# Reshaping an antibody interface against a DUF1799 protein

An aspartate on a helix, met by two antibody arginines, was the most distinctive residue of this site. It belonged to the target, a DUF1799 domain-containing protein from Rhodanobacteraceae, and the binder was an antibody Fv.

Target sequence: MPALRAYDTCETQWRVGAGGAVGLDYTACIATLTLYLPRWNKELPTADLTVPELLDDLRTIEQAMLTGMAEKAEKERQQRESEGHE

Starting design: VH: QVQLVQSGAEVKKPGASVKVSCKASGYTSTGDFSNWVRQAPGQGLEWMGWIFPASGMTNYAQKVQGRVTMTADTSTSTAYMDLRSLRSDDTAVYYCARAEPPFGYRPTTVMYVWGQGTTVTVSS VL: DIVMTQTPLSLSVTPGQPASISCKSSQSLLNDNGPTRLYWYLQKPGQPPQLLIYEVSNRASGVPDRFSGSGSGTDFTLKISRVEAEDVGIYYCMQRLFLLYTFGQGTKVEIK

Computed backbone of the complex, before any changes:
Amino acid sequence: MPALRAYDTCETQWRVGAGGAVGLDYTACIATLTLYLPRWNKELPTADLTVPELLDDLRTIEQAMLTGMAEKAEKERQQRESEGHE
Amino acid sequence: QVQLVQSGAEVKKPGASVKVSCKASGYTSTGDFSNWVRQAPGQGLEWMGWIFPASGMTNYAQKVQGRVTMTADTSTSTAYMDLRSLRSDDTAVYYCARAEPPFGYRPTTVMYVWGQGTTVTVSS
Amino acid sequence: DIVMTQTPLSLSVTPGQPASISCKSSQSLLNDNGPTRLYWYLQKPGQPPQLLIYEVSNRASGVPDRFSGSGSGTDFTLKISRVEAEDVGIYYCMQRLFLLYTFGQGTKVEIK
Repeated sequence: MPALRAYDTCETQWRVGAGGAVGLDYTACIATLTLYLPRWNKELPTADLTVPELLDDLRTIEQAMLTGMAEKAEKERQQRESEGHE
Repeated sequence: QVQLVQSGAEVKKPGASVKVSCKASGYTSTGDFSNWVRQAPGQGLEWMGWIFPASGMTNYAQKVQGRVTMTADTSTSTAYMDLRSLRSDDTAVYYCARAEPPFGYRPTTVMYVWGQGTTVTVSS
Repeated sequence: DIVMTQTPLSLSVTPGQPASISCKSSQSLLNDNGPTRLYWYLQKPGQPPQLLIYEVSNRASGVPDRFSGSGSGTDFTLKISRVEAEDVGIYYCMQRLFLLYTFGQGTKVEIK
């Protein structure tokens, strides 16, 4: 799956703030995908892949992960409040 | 902390299908890959595939390609693995596993939280 | 598919002594743009697997510092500096390059 190669290759490009990951560095992701895409188009049997298509898939994965992390953080905050009484 | 609770044991005949469920409790998330791993009696771990619930994207191991369908219901935080055309060598414990990235670190897609396992027995 | 080969397949250790498990991949796990996607799991008797080591050498939360991982390319090692009774079980290496996962055969660790 090309989207999976894109994500795995770009996984190191998370920007990290004090509270954790805040998003992918898309300048770095574009550069990375542009570099490897010619090799992947030779190796993969099916498609003439483009950077914009891979970025759309990458953004979907990024957003889902950021949403999941935010939900987890909110639940942990609620649990601390219920245990600590306020 | 996330806990994964799987459906109960199944006994099936060859040629039947089985659908195993994996419900996340504690936290609801669509941002994790839901993995399925099986273990035949006395054997090692065998990865079967994953689903990314937010998009419905899947990736299956070659050995089960064409016989497996993984789905997710994000409203109930439940992942499903449906294995068709069962054979005796599908007898195994089936595990679900999800990533749970550490706070303050970049997200990782590692199998960190595991369900308790579901025993599926295929016998004639 | 990348095949992961573990040696030994079985290991019997006197308590307090070190143990070492080898994992070799059929092709390089070097990632052109990222950490090596190599992991170690422990499956204690009657339990699901649990993560010990991620990305070759990083201990998962709660894992004692007697566990260490090393290696690169195709050759990886898990070491237990002083084996304890709670360390018994089956150890698996696992790779997940491009989110396609394969496990080694497992190494059973027992106490003498």

Every structure and binding outcome described here was computed rather than measured. Numbering runs sequentially along each chain, without an antibody scheme.

At the start, light-chain R37 and R96 formed salt bridges with that aspartate, target D8, and with nearby E11. The heavy chain covered target L4, W14 and a helical face running from I61 to E76. This design was the first lead.

## Trial 1

For heavy-chain Y27E+G31W+W50Y, the model expected binding to fall. In the lead, heavy-chain Y27 lay against target K75 and E76, heavy-chain G31 grazed target A64 and M65, and heavy-chain W50 covered target L4. The variant could not be placed reliably, so contacts offered no explanation. It was dropped.

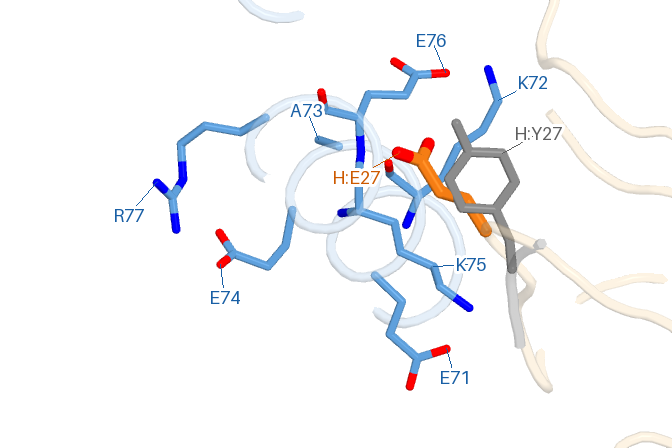
Heavy-chain Y27E laid onto the earlier pose near target K75 and E76, with the old side chain gray, the new one orange and target residues blue. Each close-up shows one of several predicted models, with close polar atoms joined by dashes; the text counts only contacts that most of the models share.

## Trial 2

With heavy-chain G31D and light-chain G34T+F98Y, predicted binding stayed about level with the current lead. Heavy-chain D31 reached target M65, G68 and M69, light-chain T34 met target T9, and light-chain Y98 kept the phenylalanine's contacts. Light-chain N33 lost hydrogen bonds to target T9 and T12, perhaps offsetting the gains. The lead stood.

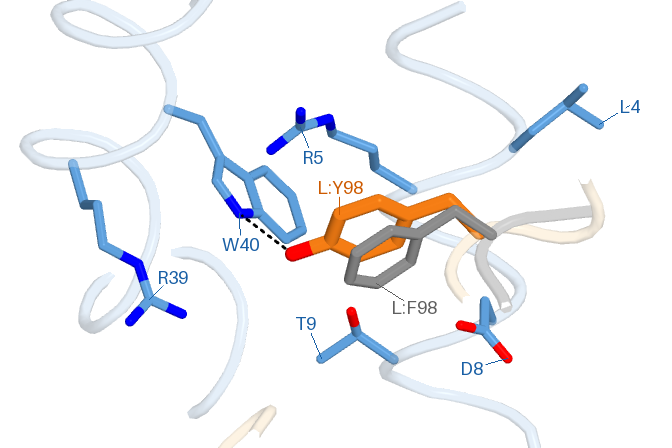
Light-chain F98Y beside target R5, D8 and W40.

## Trial 3

Given heavy-chain S55L, the model expected greatly improved binding. The serine in CDR-H2 had no lasting contact, whereas leucine settled against target T60, I61 and A64. Covering this largely nonpolar helical patch probably outweighed the packing lost by heavy-chain M57 and N59. This single change was carried forward.

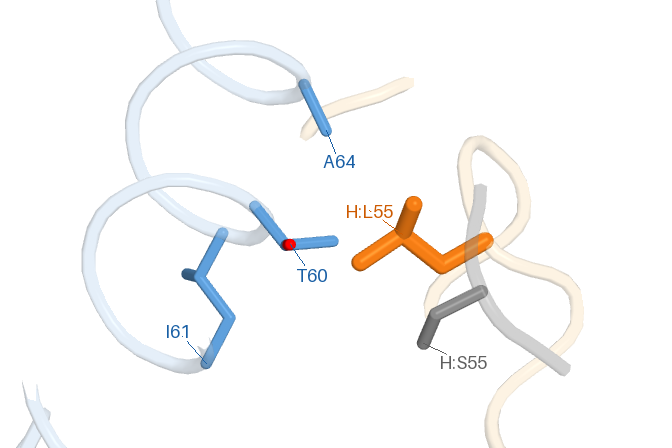
Heavy-chain S55L with target T60, I61 and A64.

## Trial 4

Against the current lead, heavy-chain N59R+G104A with light-chain P35F lost on predicted affinity. Heavy-chain R59 touched target L4 as well as M1, heavy-chain A104 only brushed target V16, and light-chain F35 stayed on target T12. Light-chain F98 lost its backbone hydrogen bond to target D8, but other polar contacts formed, leaving the cause unclear. Nothing was kept.

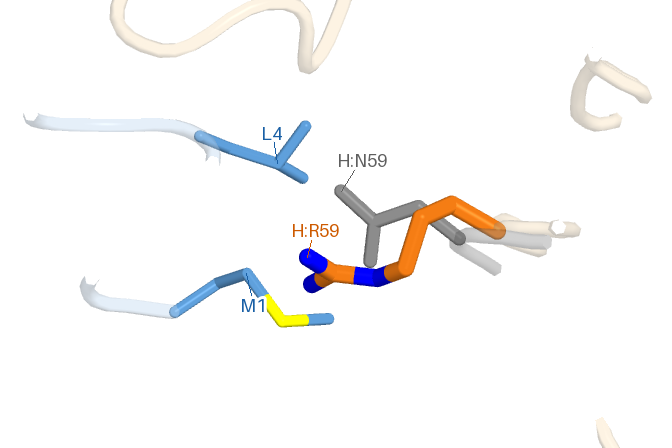
Heavy-chain N59R with target M1 and L4.

## Trial 5

The predicted outcome of heavy-chain G31A+P107V with light-chain D32S+L97Y was a much less stable complex. Heavy-chain V107 gave up proline's packing against target W14, A21 and M69, and light-chain S32 lost the salt bridge to target R39 while hydrogen-bonding to target Y36. New packing by heavy-chain A31 and a hydrogen bond from light-chain Y97 to target R39 apparently did not compensate. The set was discarded.

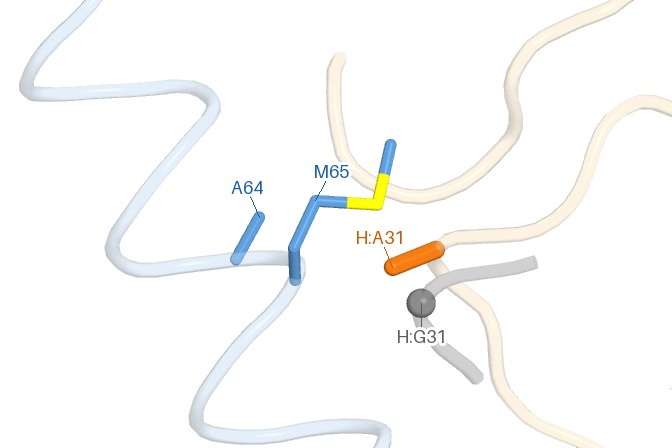
Heavy-chain G31A beside target A64 and M65.

## Trial 6

The mutant with heavy-chain G31A+T109F and light-chain R96K+L97Y was predicted to bind far less avidly than the current lead. Phenylalanine lacks threonine's hydroxyl, and heavy-chain position 109 lost its hydrogen bond to target E11. Light-chain K96 preserved the salt bridges, but light-chain D32 parted from target Y36 and R39. Either loss may have mattered. The lead stood.

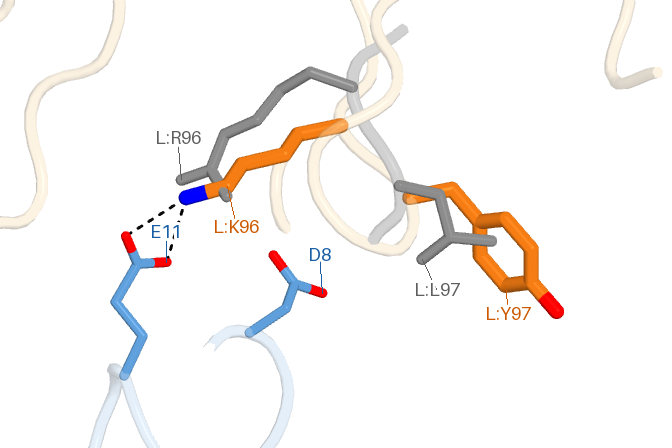
Light-chain R96K+L97Y with target D8 and E11.

## Trial 7

For heavy-chain W50Y+A54D with light-chain L99F, the model expected binding to fall. Light-chain F99 spread from target L4 onto Y7 and D8, and heavy-chain Y50 still covered target L4. Heavy-chain D54 pressed against target A64 while heavy-chain L55 lost that contact, suggesting a poor exchange of hydrocarbon for charge. The variant was set aside.

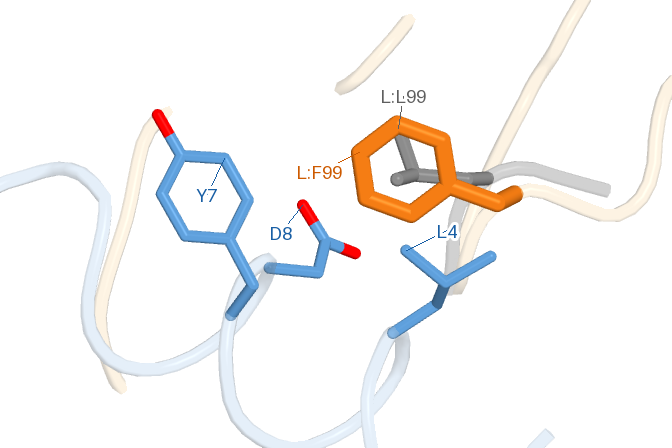
Light-chain L99F with target L4, Y7 and D8.

## Trial 8

With heavy-chain P102E, predicted binding deteriorated sharply relative to the current lead. This CDR-H3 proline had no stable contact, and glutamate merely grazed target K72, so contacts did not explain the loss. Proline may have supported the loop's shape in this particular sequence. The change was not adopted here.

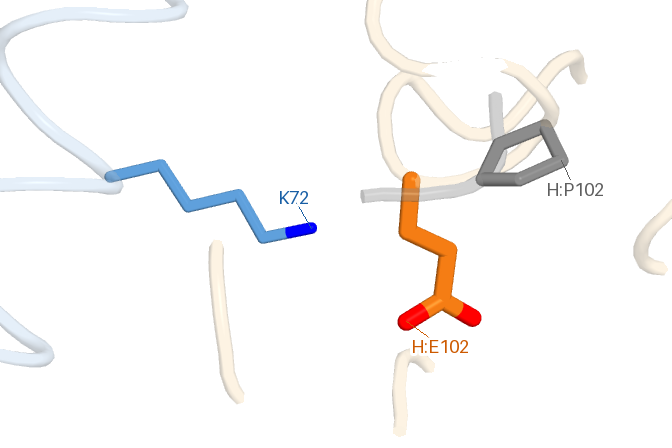
Heavy-chain P102E near target K72.

## Trial 9

Given light-chain R37T, the model expected greatly diminished binding. Arginine had formed salt bridges with target D8 and E11 and a hydrogen bond to the D8 backbone. Short, neutral threonine made none of these, and heavy-chain T109 also lost its bond to target E11. The acidic pair seemed to need a long, positive partner here, and arginine stayed.

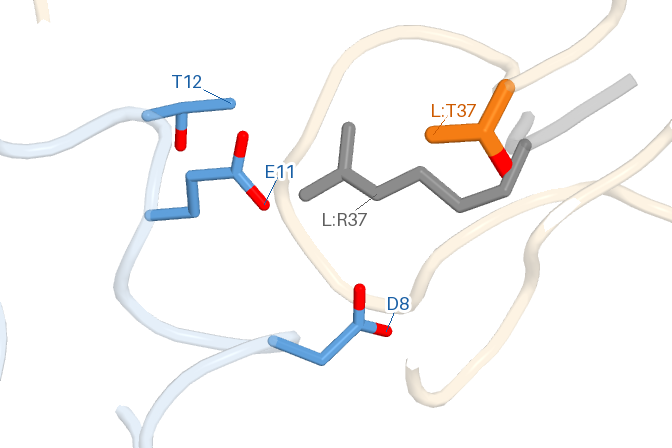
Light-chain R37T with target D8, E11 and T12.

## Trial 10

Against the current lead, heavy-chain Y27F+F33V+F52L+P107I lost heavily on predicted affinity. The original residues had touched target K75, M65, A64 and W14, among others. Removing the rings of heavy-chain F33 and F52 may have weakened packing around target M65, but no dependable pose emerged to test that idea. The set was dropped.

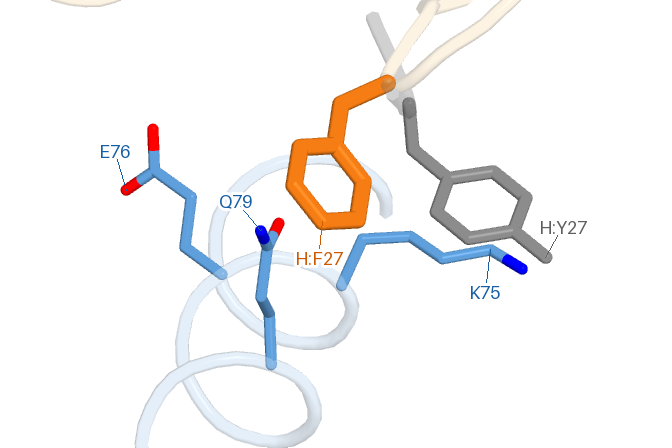
Heavy-chain Y27F near target K75, E76 and Q79.

## Trial 11

The computed outcome of heavy-chain M57V with light-chain D32V+N33Y+F98K was a strongly destabilized complex. Light-chain V32 lost hold of target Y36 and R39, and light-chain K98 put a positive charge beside target R5, probably causing repulsion. Heavy-chain V57 and light-chain Y33 gained packing, but the pose shifted and heavy-chain F52 and L55 left target A64. The lead stood.

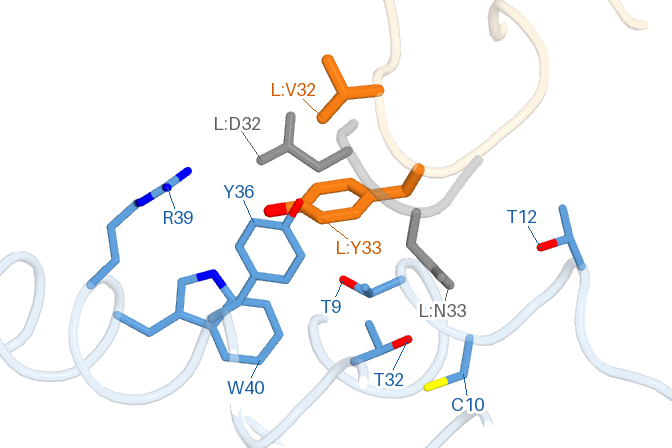
Light-chain D32V+N33Y with target T9, Y36 and R39.

## Trial 12

The mutant with heavy-chain P101V and light-chain D32S+F98Y was predicted to bind more avidly than the current lead. Light-chain Y98 added packing and a hydrogen bond with target W40, neither seen in trial 2. Light-chain S32 exchanged the salt bridge to target R39 for a backbone hydrogen bond to target Y36, while heavy-chain V101 made no consistent contact. All three were carried forward, their individual contributions unresolved.

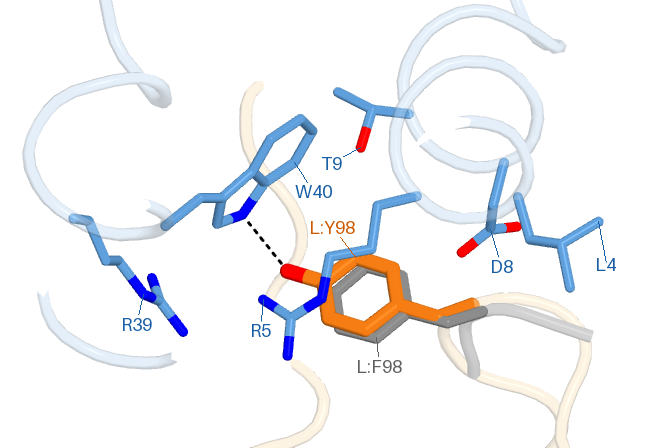
Light-chain F98Y among target R5, D8, R39 and W40.

## Trial 13

For heavy-chain E100H+F103L with light-chain R96K, the model expected binding to fall. Heavy-chain position 103 moved from target G19 and G20 to K72, A73 and E76, while heavy-chain H100 remained at the fringe of target K72. Light-chain K96 again kept its salt bridges, but light-chain S32 lost its bond to target Y36. No single cause stood out, and nothing was kept.

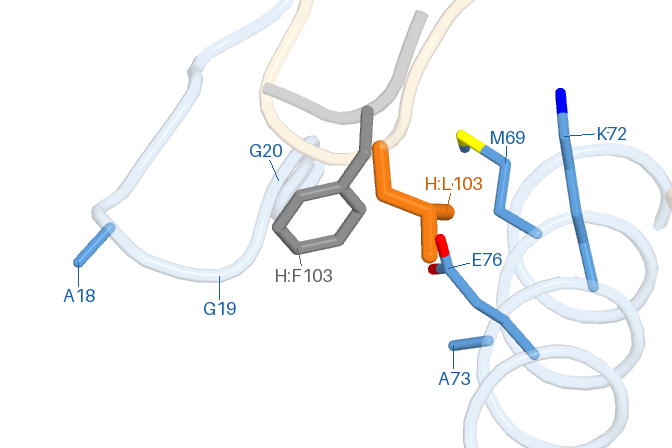
Heavy-chain F103L with target G19, G20, K72, A73 and E76.

## Trial 14

With heavy-chain Y27I+P102E+P107V, predicted binding improved relative to the current lead. Heavy-chain I27 added target K72 to its contacts, heavy-chain E102 lay against target M69, and heavy-chain V107 held target W14 and M69. Heavy-chain F33 and V101 also settled onto target M65.

Heavy-chain P102E had fared badly alone, and heavy-chain P107V had been in a losing set. With the proline at position 101 already gone, CDR-H3 may have accommodated them differently. All three changes were carried forward.

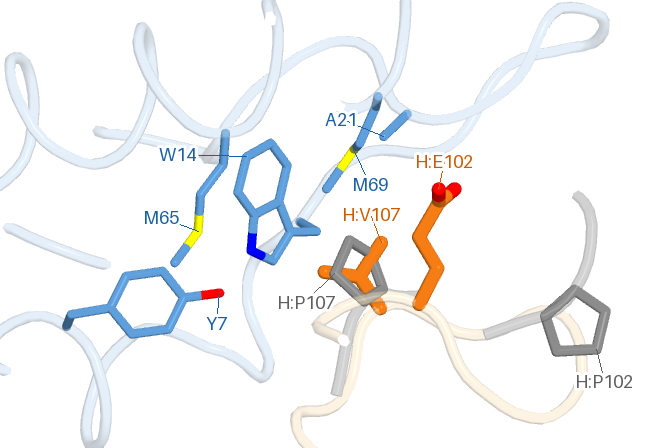
Heavy-chain P102E+P107V with target W14, M65 and M69.

## Trial 15

Given heavy-chain T30A with light-chain N31V+P35V+L97Y, the model expected improved binding. In CDR-L1, light-chain V31 made a backbone hydrogen bond to target Y36, and light-chain S32, N33 and V35 gathered around target T12. Heavy-chain T108 gained a hydrogen bond to target E11, while heavy-chain A30 and light-chain Y97 made little or no contact. A closer loop fit may explain the gain, and the whole set was kept.

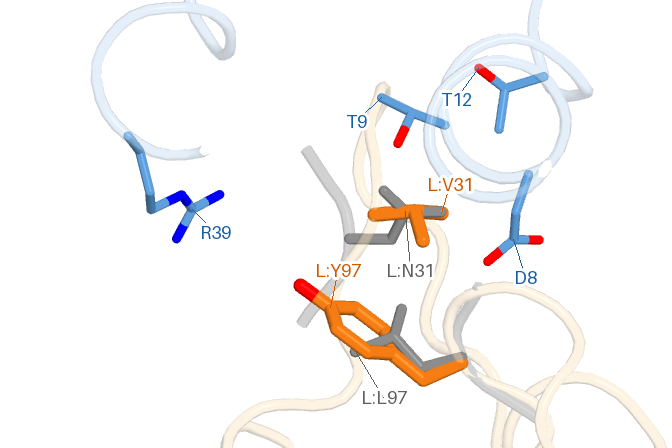
Light-chain N31V+L97Y with target D8, T9, T12 and R39.

## What the predictions favor

Trial 15 produced the overall best design, predicted to bind far better than the start.

Final design: VH: QVQLVQSGAEVKKPGASVKVSCKASGITSAGDFSNWVRQAPGQGLEWMGWIFPALGMTNYAQKVQGRVTMTADTSTSTAYMDLRSLRSDDTAVYYCARAEVEFGYRVTTVMYVWGQGTTVTVSS VL: DIVMTQTPLSLSVTPGQPASISCKSSQSLLVSNGVTRLYWYLQKPGQPPQLLIYEVSNRASGVPDRFSGSGSGTDFTLKISRVEAEDVGIYYCMQRYYLLYTFGQGTKVEIK

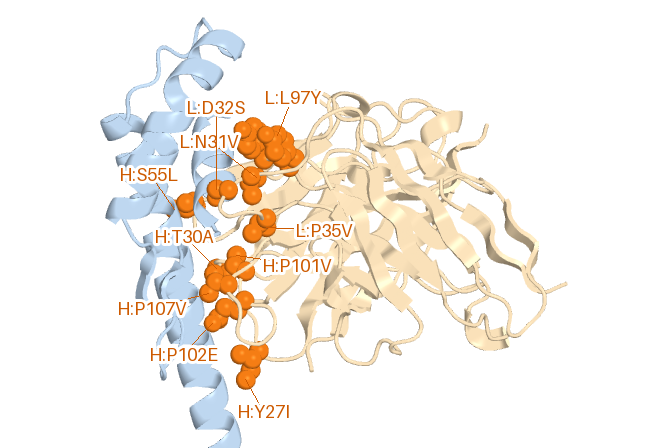
The whole final complex, with the target pale blue, the binder pale orange and side chains that differ from the start as orange spheres.

At target D8 and E11, the predictions favored positive charges and hydroxyls: light-chain R37 and R96, backed by heavy-chain T108 and T109. At target T60, I61 and A64, they favored a nonpolar side chain, heavy-chain L55. Single changes directly supported light-chain R37 and heavy-chain L55.

Combined changes suggested further preferences: aromatic heavy-chain F33, W50 and F52 over target M65, L4 and A64; light-chain Y98 beside target R5 and W40; compact CDR-L1 residues near target T12 and Y36; and branched heavy-chain I27, V101 and V107 against the helical face and target W14.

The predictions argued against replacing light-chain R37 with a short neutral residue and, less firmly, against a positive charge beside target R5, a carboxylate on target A64, or losing the heavy-chain T109 hydroxyl. Replacements of CDR-H3 prolines depended on their sequence context and were best judged in combination.